User: The target is 4,5-dioxygenase from Silvanigrella.

Target sequence: MTIIKEVSIEEIDSYHAHVYYEMHNGFEAAKALAQLISNRFQNIIVSNLFDKPVGPHPVPMFEADFSIETFHTFVPWLMLNRQNLNILIHPNTKDMYADHLIFPIWLGNKLELNEEFLRISSNVLKNTTPKERLELM

Starting minibinder: SALKKLFDEVDKILKENGQESANVPPSKLKKLPFNPKEVLKELLKAAKKYGFKMRAYDAELEKGREIIVVVFFQRDPRDPDKWRVRLIIFIAKN

The two are predicted to dock like this:
Amino acid sequence: MTIIKEVSIEEIDSYHAHVYYEMHNGFEAAKALAQLISNRFQNIIVSNLFDKPVGPHPVPMFEADFSIETFHTFVPWLMLNRQNLNILIHPNTKDMYADHLIFPIWLGNKLELNEEFLRISSNVLKNTTPKERLELM
Amino acid sequence: SALKKLFDEVDKILKENGQESANVPPSKLKKLPFNPKEVLKELLKAAKKYGFKMRAYDAELEKGREIIVVVFFQRDPRDPDKWRVRLIIFIAKN
């Protein structure tokens, strides 16, 4: 018998959408999409378009940061308007690793994220030790 | 130099309220002749300049290479009582 251990949706503080592209393929579509998001949704924070892979992301992307209240309008809008770009949508909880690797929605093709980066970063963020490097300086 | 490029890139990202995960990937770090305390002091100056909180942690890559993970926190733009991760950098320990 399979037993499901529920995780409360109250663990979600906000959401990110990462819109992926390559500089030689999809960049102009991503730029147009970023502008359209900013124009259409005043309560969504849209990052600059990166020109290189950063963090766990295997290709360049831009990020849209949005609230729980915006999810039900923004995510369907993305489904209709993604312009064939691949999009990672994930919650922001206390578990960065799970946010990116277990909890996300992918629109289009799933990309391979840097799991070592996510594991190490997630582990240090869970660290509650009183010894921080700032204190040693 | 590579250190100057790192500091300039971090300064730009923090100034622009850039991508929370933007960093120099560990696999692309080259062993540099640097003092980790001086690197952290310069990063802390950048954090203070733009109102970020900074913390640094010892960590290790899967292949055993020792690194320092530096995390920059920014006030949540929707809830100024909360801090959220804005930038994570892996730097070589030696």

Reply: All structures and binding effects here are computed rather than measured.

User: Would Y57Q with I88V, both in binder strands, be a step backward?

Reply: Yes, predicted binding worsens. Gln57 still meets the target's Val124, as Tyr57 does, while the shorter Val88 keeps the target's Phe117 but no longer reaches Met96. Both replacements remove nonpolar surface, which may matter, though neither can be blamed alone. The starting sequence remains the working design.

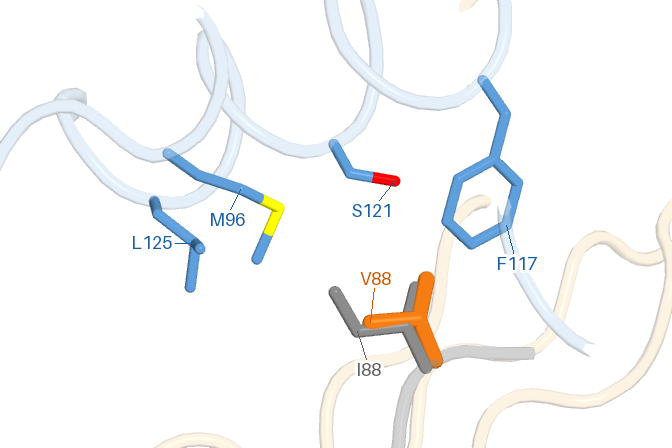
I88V beside target Met96, Phe117, Ser121 and Leu125, with the old side chain gray, the new one orange and target residues blue. Each close-up shows one of several predicted models, with close polar atoms joined by dashes; only those that persist from model to model count as bonds in the text.

User: Can I order the loop replacement E62D without worrying about losing binding?

Reply: Yes, binding is predicted to improve. Glu62 forms a salt bridge with the target's Arg119 but also lies against its negatively charged Glu116. The shorter Asp62 keeps the bridge and leaves Glu116, perhaps easing repulsion. The binder also shifts, bringing its Ser1 and Leu3 onto target Asn48 and Phe50, so the benefit may be indirect. E62D joins the working design.

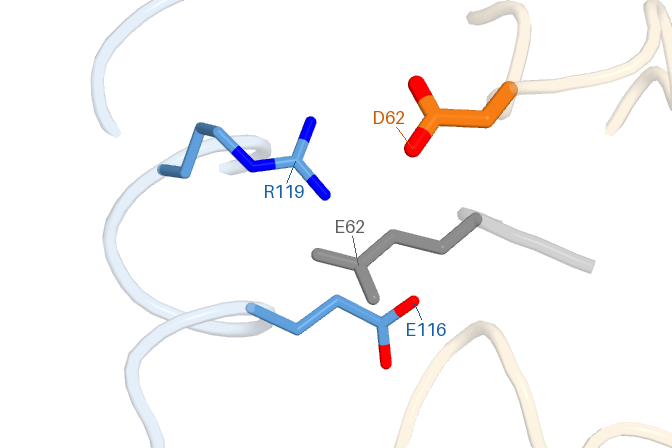
E62D with target Glu116 and Arg119.

User: Would F73Y hurt how this binder sticks to the target?

Reply: No, the prediction shows no real effect. Phe73, in the second strand, has no stable target contact in the working design, and Tyr73 only grazes the target's Leu125. The added hydroxyl finds no partner there, and Phe73 stays.

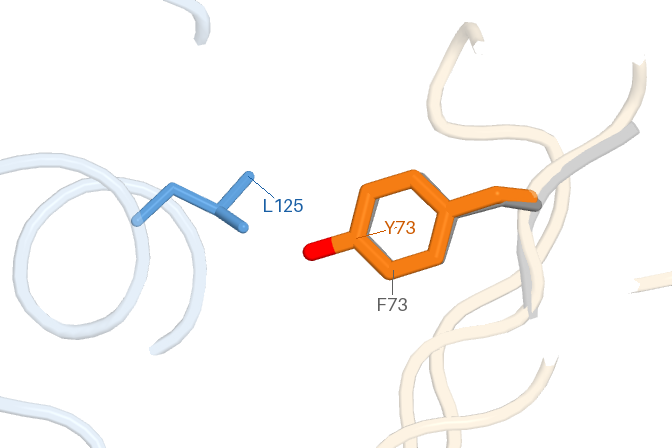
F73Y near target Leu125.

User: Would S1D with L61N compromise the binder's hold?

Reply: Unlikely; the modelled hold tightens. At the N-terminus, Asp1 rests against the target's Asn48 without Ser1's hydrogen bonds. In the first strand, Asn61 only brushes target Glu116 and Ile120, whereas Leu61 sits against Ile120. Neighboring Asp62 gains a backbone hydrogen bond to Glu116, though their like charges also draw closer. These mixed changes don't clearly explain the gain, and both replacements are carried forward.

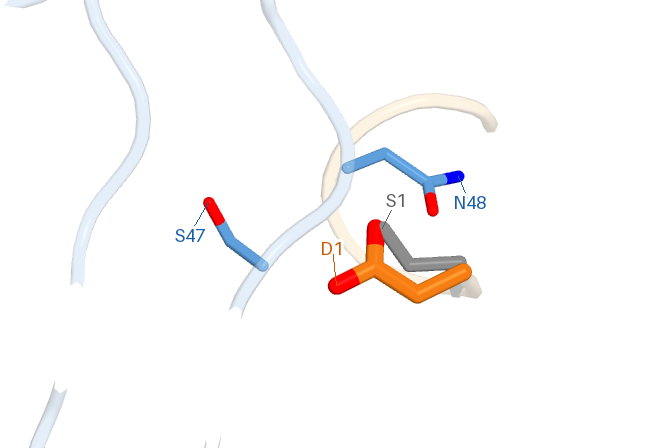
S1D with target Ser47 and Asn48.

User: What does F73Y do to the strength of the complex in this new background?

Reply: Nothing notable, by prediction. Either ring merely skims the target's Leu125, suggesting a peripheral position. The binder's Leu44 loses contact with target Met137 at no apparent cost. Phe73 stays.

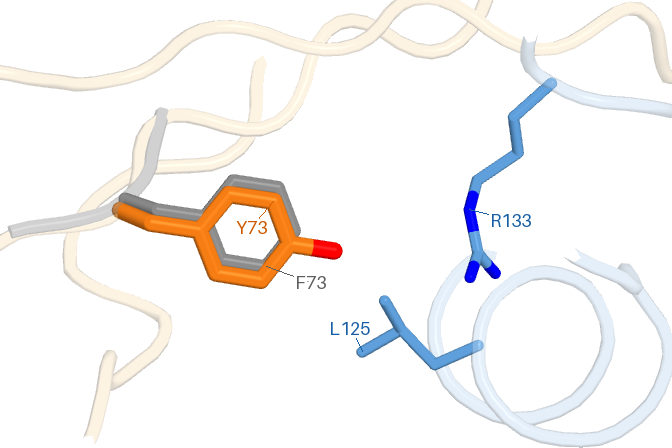
F73Y with target Leu125 and Arg133.

User: If the working design acquires N23I and Y57H, which direction would binding move?

Reply: Sharply downward, the prediction says. In a binder loop, Asn23 hydrogen-bonds to the backbone of target Pro53; Ile23 cannot, and meets target Phe117 instead. Tyr57 lies against target Val124 and Arg133, while His57 just grazes Glu132. The binder shifts, and its Asp1, Leu3 and Phe7 lose contacts with target Asn48, Phe50 and Lys52. Either replacement could be responsible, and neither is kept.

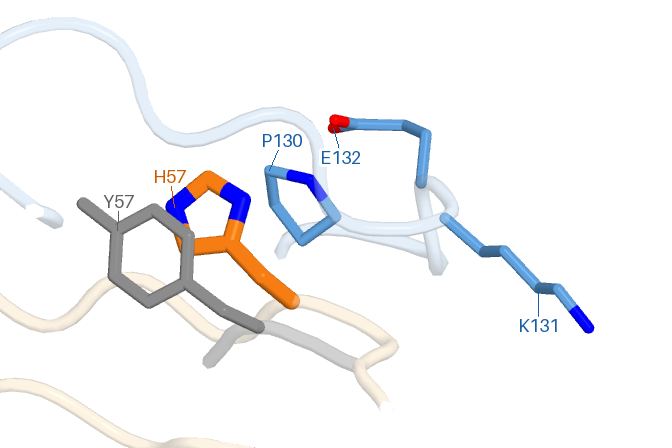
Y57H with target Pro130, Lys131 and Glu132, the old binder superimposed on the new pose.

User: Would N23Y alone be a step backward?

Reply: Yes, predicted binding worsens greatly. Tyr23 settles against the target's Gly55 and Phe117, giving up the hydrogen bond to Pro53. Again the binder moves and loses the same N-terminal contacts, and a new salt bridge from its Glu9 to target Lys52 doesn't compensate. A small polar side chain here seems to help seat the binder, so Asn23 stays.

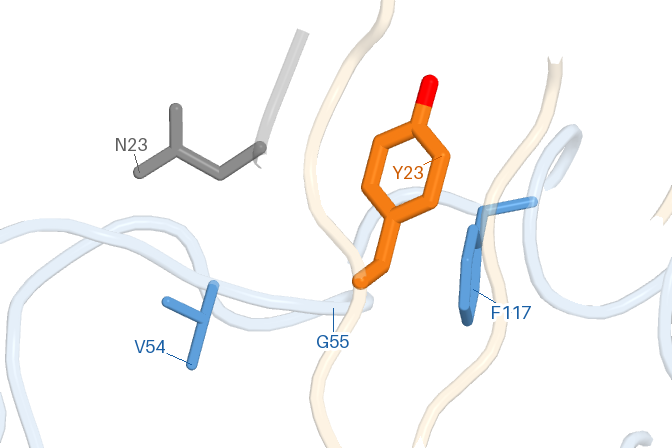
N23Y with target Val54, Gly55 and Phe117, the old binder superimposed on the new pose.

User: Can I order N23Y together with R86N without worrying about losing binding?

Reply: No, predicted binding drops steeply. Tyr23 hardly reaches the target's Gly55, and the binder again shifts and sheds those N-terminal contacts. In the third strand, neutral Asn86 gives up Arg86's salt bridge to target Glu63. Since N23Y alone is already so costly, this variant says little about that bridge's worth. Both are dropped.

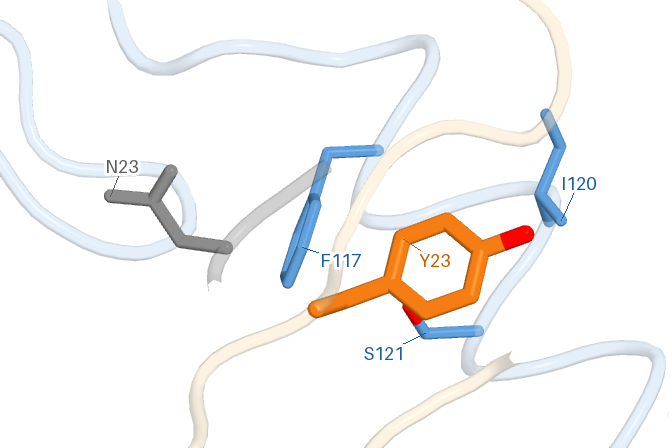
N23Y with target Phe117, Ile120 and Ser121, the old binder superimposed on the new pose.

User: Would F7L with I67V hurt how the binder sticks?

Reply: No, likely no real effect on modelled binding. In the first helix, Phe7 spans the target's Phe50, Lys52 and Val54, while Leu7 reaches only Phe50. In the second strand, Val67 loses Ile67's contact with target Ile120. Those lost contacts appear dispensable, but the working design stays as it is.

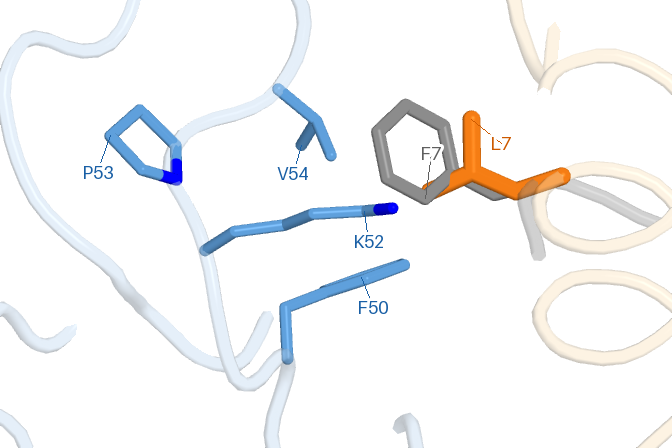
F7L with target Phe50, Lys52, Pro53 and Val54.

User: Would N61Y compromise the hold?

Reply: Yes, it is predicted to weaken it. Where Asn61 is barely in reach, Tyr61 presses against the target's Glu116 and Ile120 and hydrogen-bonds to Glu116. However, the binder's Asp62 loses its backbone hydrogen bond to that glutamate, and Leu44 loses target Met137. The bulky ring may disturb the neighboring loop more than its own contacts repay. Asn61 stays.

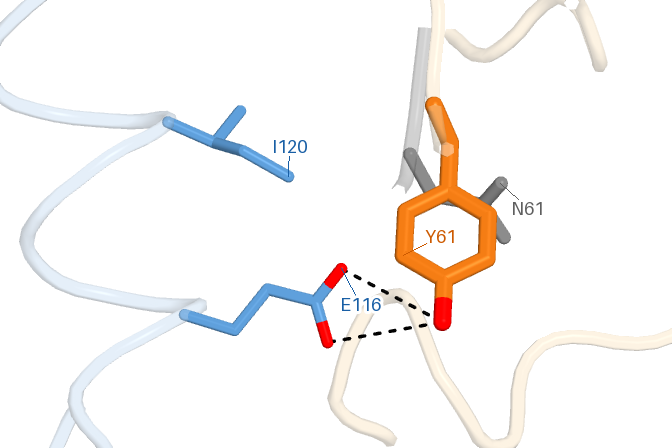
N61Y with target Glu116 and Ile120.

User: What do S27Y and I88L do to the strength of the complex?

Reply: Nothing notable in the prediction. Tyr27 keeps a hydrogen bond to the target's Glu116 but lacks the additional backbone one of loop residue Ser27. Leu88 keeps target Ser121 and trades Met96 and Phe117 for Leu125. The binder's Pro26 loses contacts, while its Lys4 and Asp8 gain salt bridges to target Asp51 and Lys52. Gains and losses may cancel, and neither replacement is adopted.

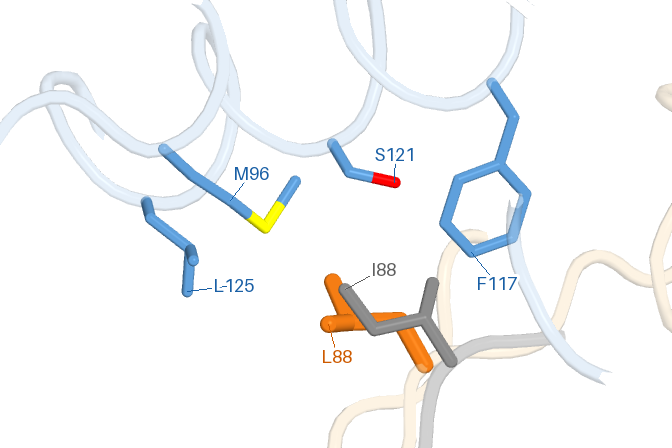
I88L with target Met96, Phe117, Ser121 and Leu125.

User: Suppose the working design acquires D1S and P26H. Which way would binding move?

Reply: Far downward, as modelled. Pro26, in a loop, nestles against the target's Glu116, Phe117 and Ile120, whereas His26 makes no lasting contact. Ser1 lets go of target Asn48, and the binder shifts, pulling Leu3 off target Phe50 and Phe7 off Lys52 and Val54. Losing the compact, rigid proline is a plausible cause, since earlier designs tolerate Ser1, but this variant doesn't isolate it. Neither is kept.

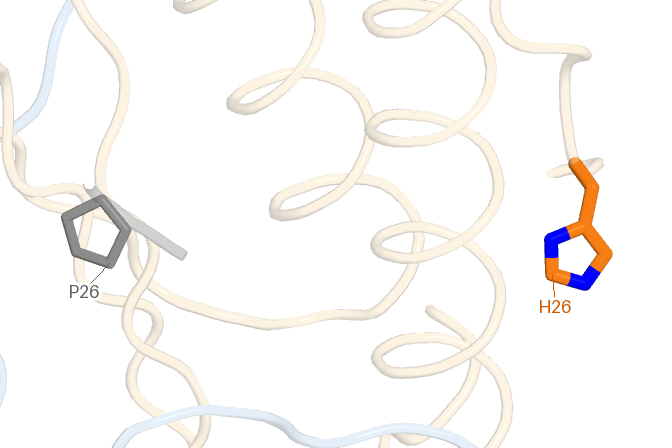
P26H, the old binder superimposed on the new pose, with no target residue close enough to draw.

User: Would R55I, in the first strand, be a step backward?

Reply: No, the prediction is more like standing still. Arg55 only brushes the target's Glu132, Leu134 and Met137, and Ile55 leans on its Arg133. Positive charge seems unnecessary here, but removing it brings no clear gain, so Arg55 stays.

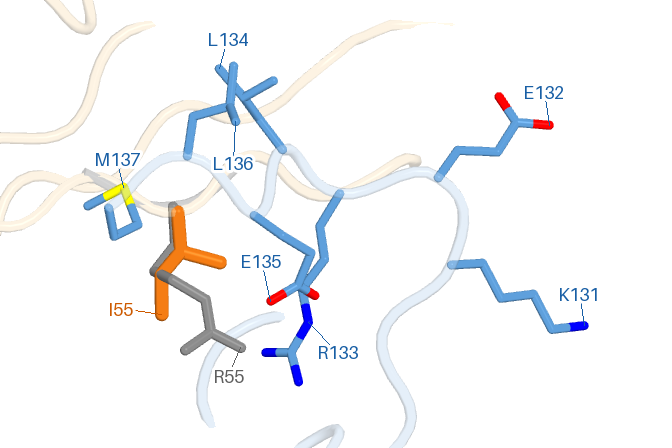
R55I with the target stretch from Lys131 to Met137.

User: Can I order L3W with E42L without worrying about losing binding?

Reply: Yes, binding is expected to improve. In the first helix, Leu3 touches only the target's Phe50, while Trp3's broad ring covers Ser47, Phe50, Met61 and Glu63. The binder's Lys4 and Arg78 also pick up target Leu49 and Ser67. Position 42, in the second helix, has no stable target contact with either residue. Tryptophan is thus the likelier contributor, though it isn't tested alone. Both enter the working design.

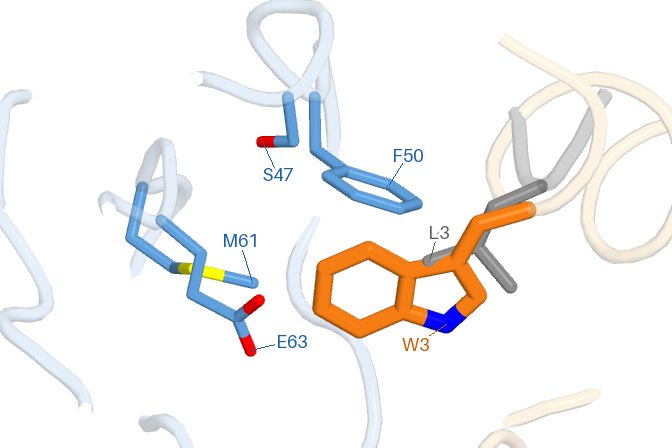
L3W with target Ser47, Phe50, Met61 and Glu63.

User: Would F7E with P77Y hurt how the binder sticks?

Reply: No, little change is predicted. Glu7 keeps Phe7's contacts with the target's Phe50 and Val54 and forms a salt bridge with Lys52, but the binder's Asp11 loses its own bridge to that lysine. One charge pair may simply substitute for another. In a loop, Tyr77 rests on target Ile45 just as Pro77 does. Neither is carried forward.

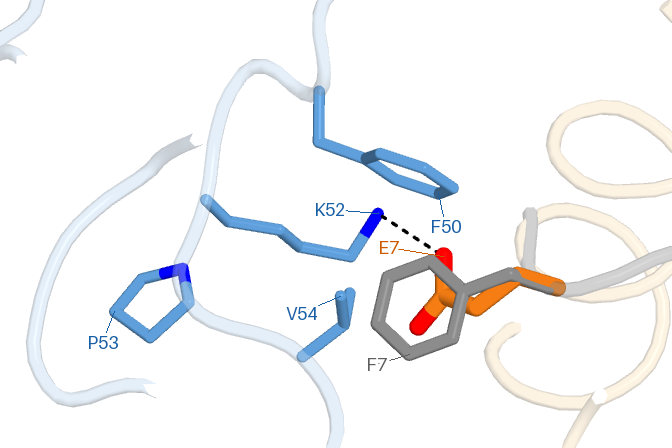
F7E with target Phe50, Lys52, Pro53 and Val54.

User: Would F90V, in the third strand, compromise the hold?

Reply: Unlikely; the computed hold stays about the same. Phe90 lies against the target's Phe117 and Ile120, and the smaller Val90 loses both. The contacts don't explain why this costs so little, although the binder's Pro26 also covers that patch in the working design. Phe90 stays.

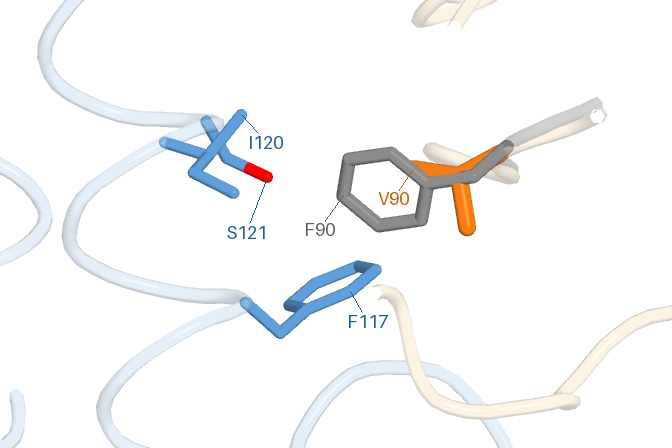
F90V with target Phe117, Ile120 and Ser121.

User: What does A56S, in the first strand, do to the strength of the complex?

Reply: Nothing notable is predicted. Ala56 touches the target's Leu134, whereas Ser56 makes a backbone-to-backbone hydrogen bond with its Lys131, and the binder's Arg55 gains a salt bridge to Glu132. The target's tail seems to accept either arrangement, and Ala56 stays.

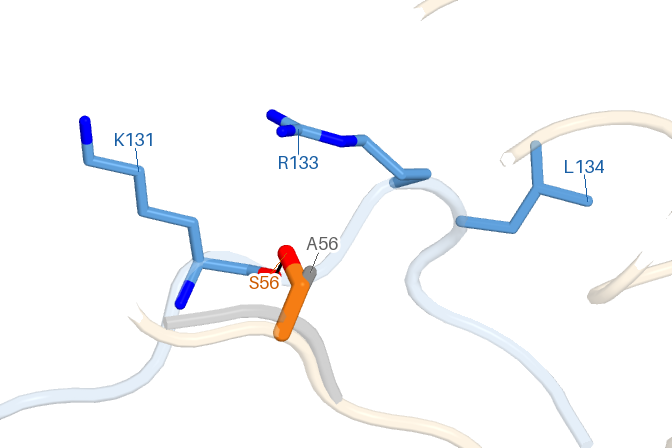
A56S with target Lys131, Arg133 and Leu134.

User: If the working design acquires K53V, which direction would binding move?

Reply: Probably nowhere; predicted binding stays flat. This first-strand position makes no stable target contact as lysine or valine, which likely explains the indifference. Lys53 stays.

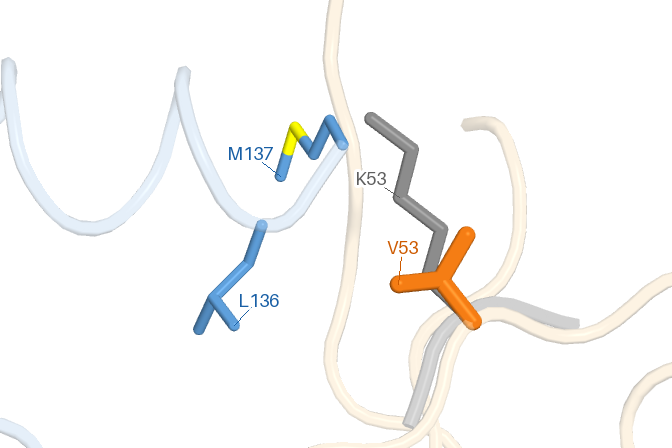
K53V near target Leu136 and Met137.

User: Which design comes out best, and what does this target want?

Reply: The best carries S1D, L3W, E42L, L61N and E62D, with a confidently modelled interface and far better predicted binding than the start.

Final sequence: DAWKKLFDEVDKILKENGQESANVPPSKLKKLPFNPKEVLKLLLKAAKKYGFKMRAYDAENDKGREIIVVVFFQRDPRDPDKWRVRLIIFIAKN

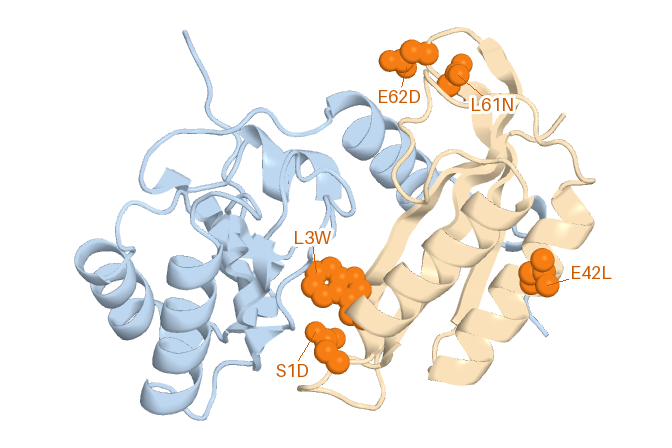
The final complex, with the target pale blue, the binder pale orange and side chains that differ from the start as orange spheres.

The predictions favor a large aromatic at binder position 3, covering the target's Phe50 and Met61, a short acid at 62 facing Arg119, and a small polar residue at 61. They favor keeping Asn23 for its hydrogen bond to the target's Pro53 backbone and, less certainly, Pro26 against Phe117 and Ile120.

The binder's strands supply nonpolar surface, with Tyr57 and Val69 on target Val124, Val71 and Val85 on Leu125, and Ile88 on Met96 and Phe117. Its Arg78 and Arg84 pair with target Asp65, and Arg86 with Glu63. None of these is tested alone.

Binder positions 7, 53, 55, 56, 67, 73, 77 and 90 tolerate the replacements tried. The predictions argue against tyrosine at 23 or 61, despite its added contacts, and against the variants that replace Tyr57 or Pro26. Above all, they favor preserving the seating of the binder's N-terminal helix on the target's Asn48 to Val54 loop, which is disturbed in every steep predicted loss.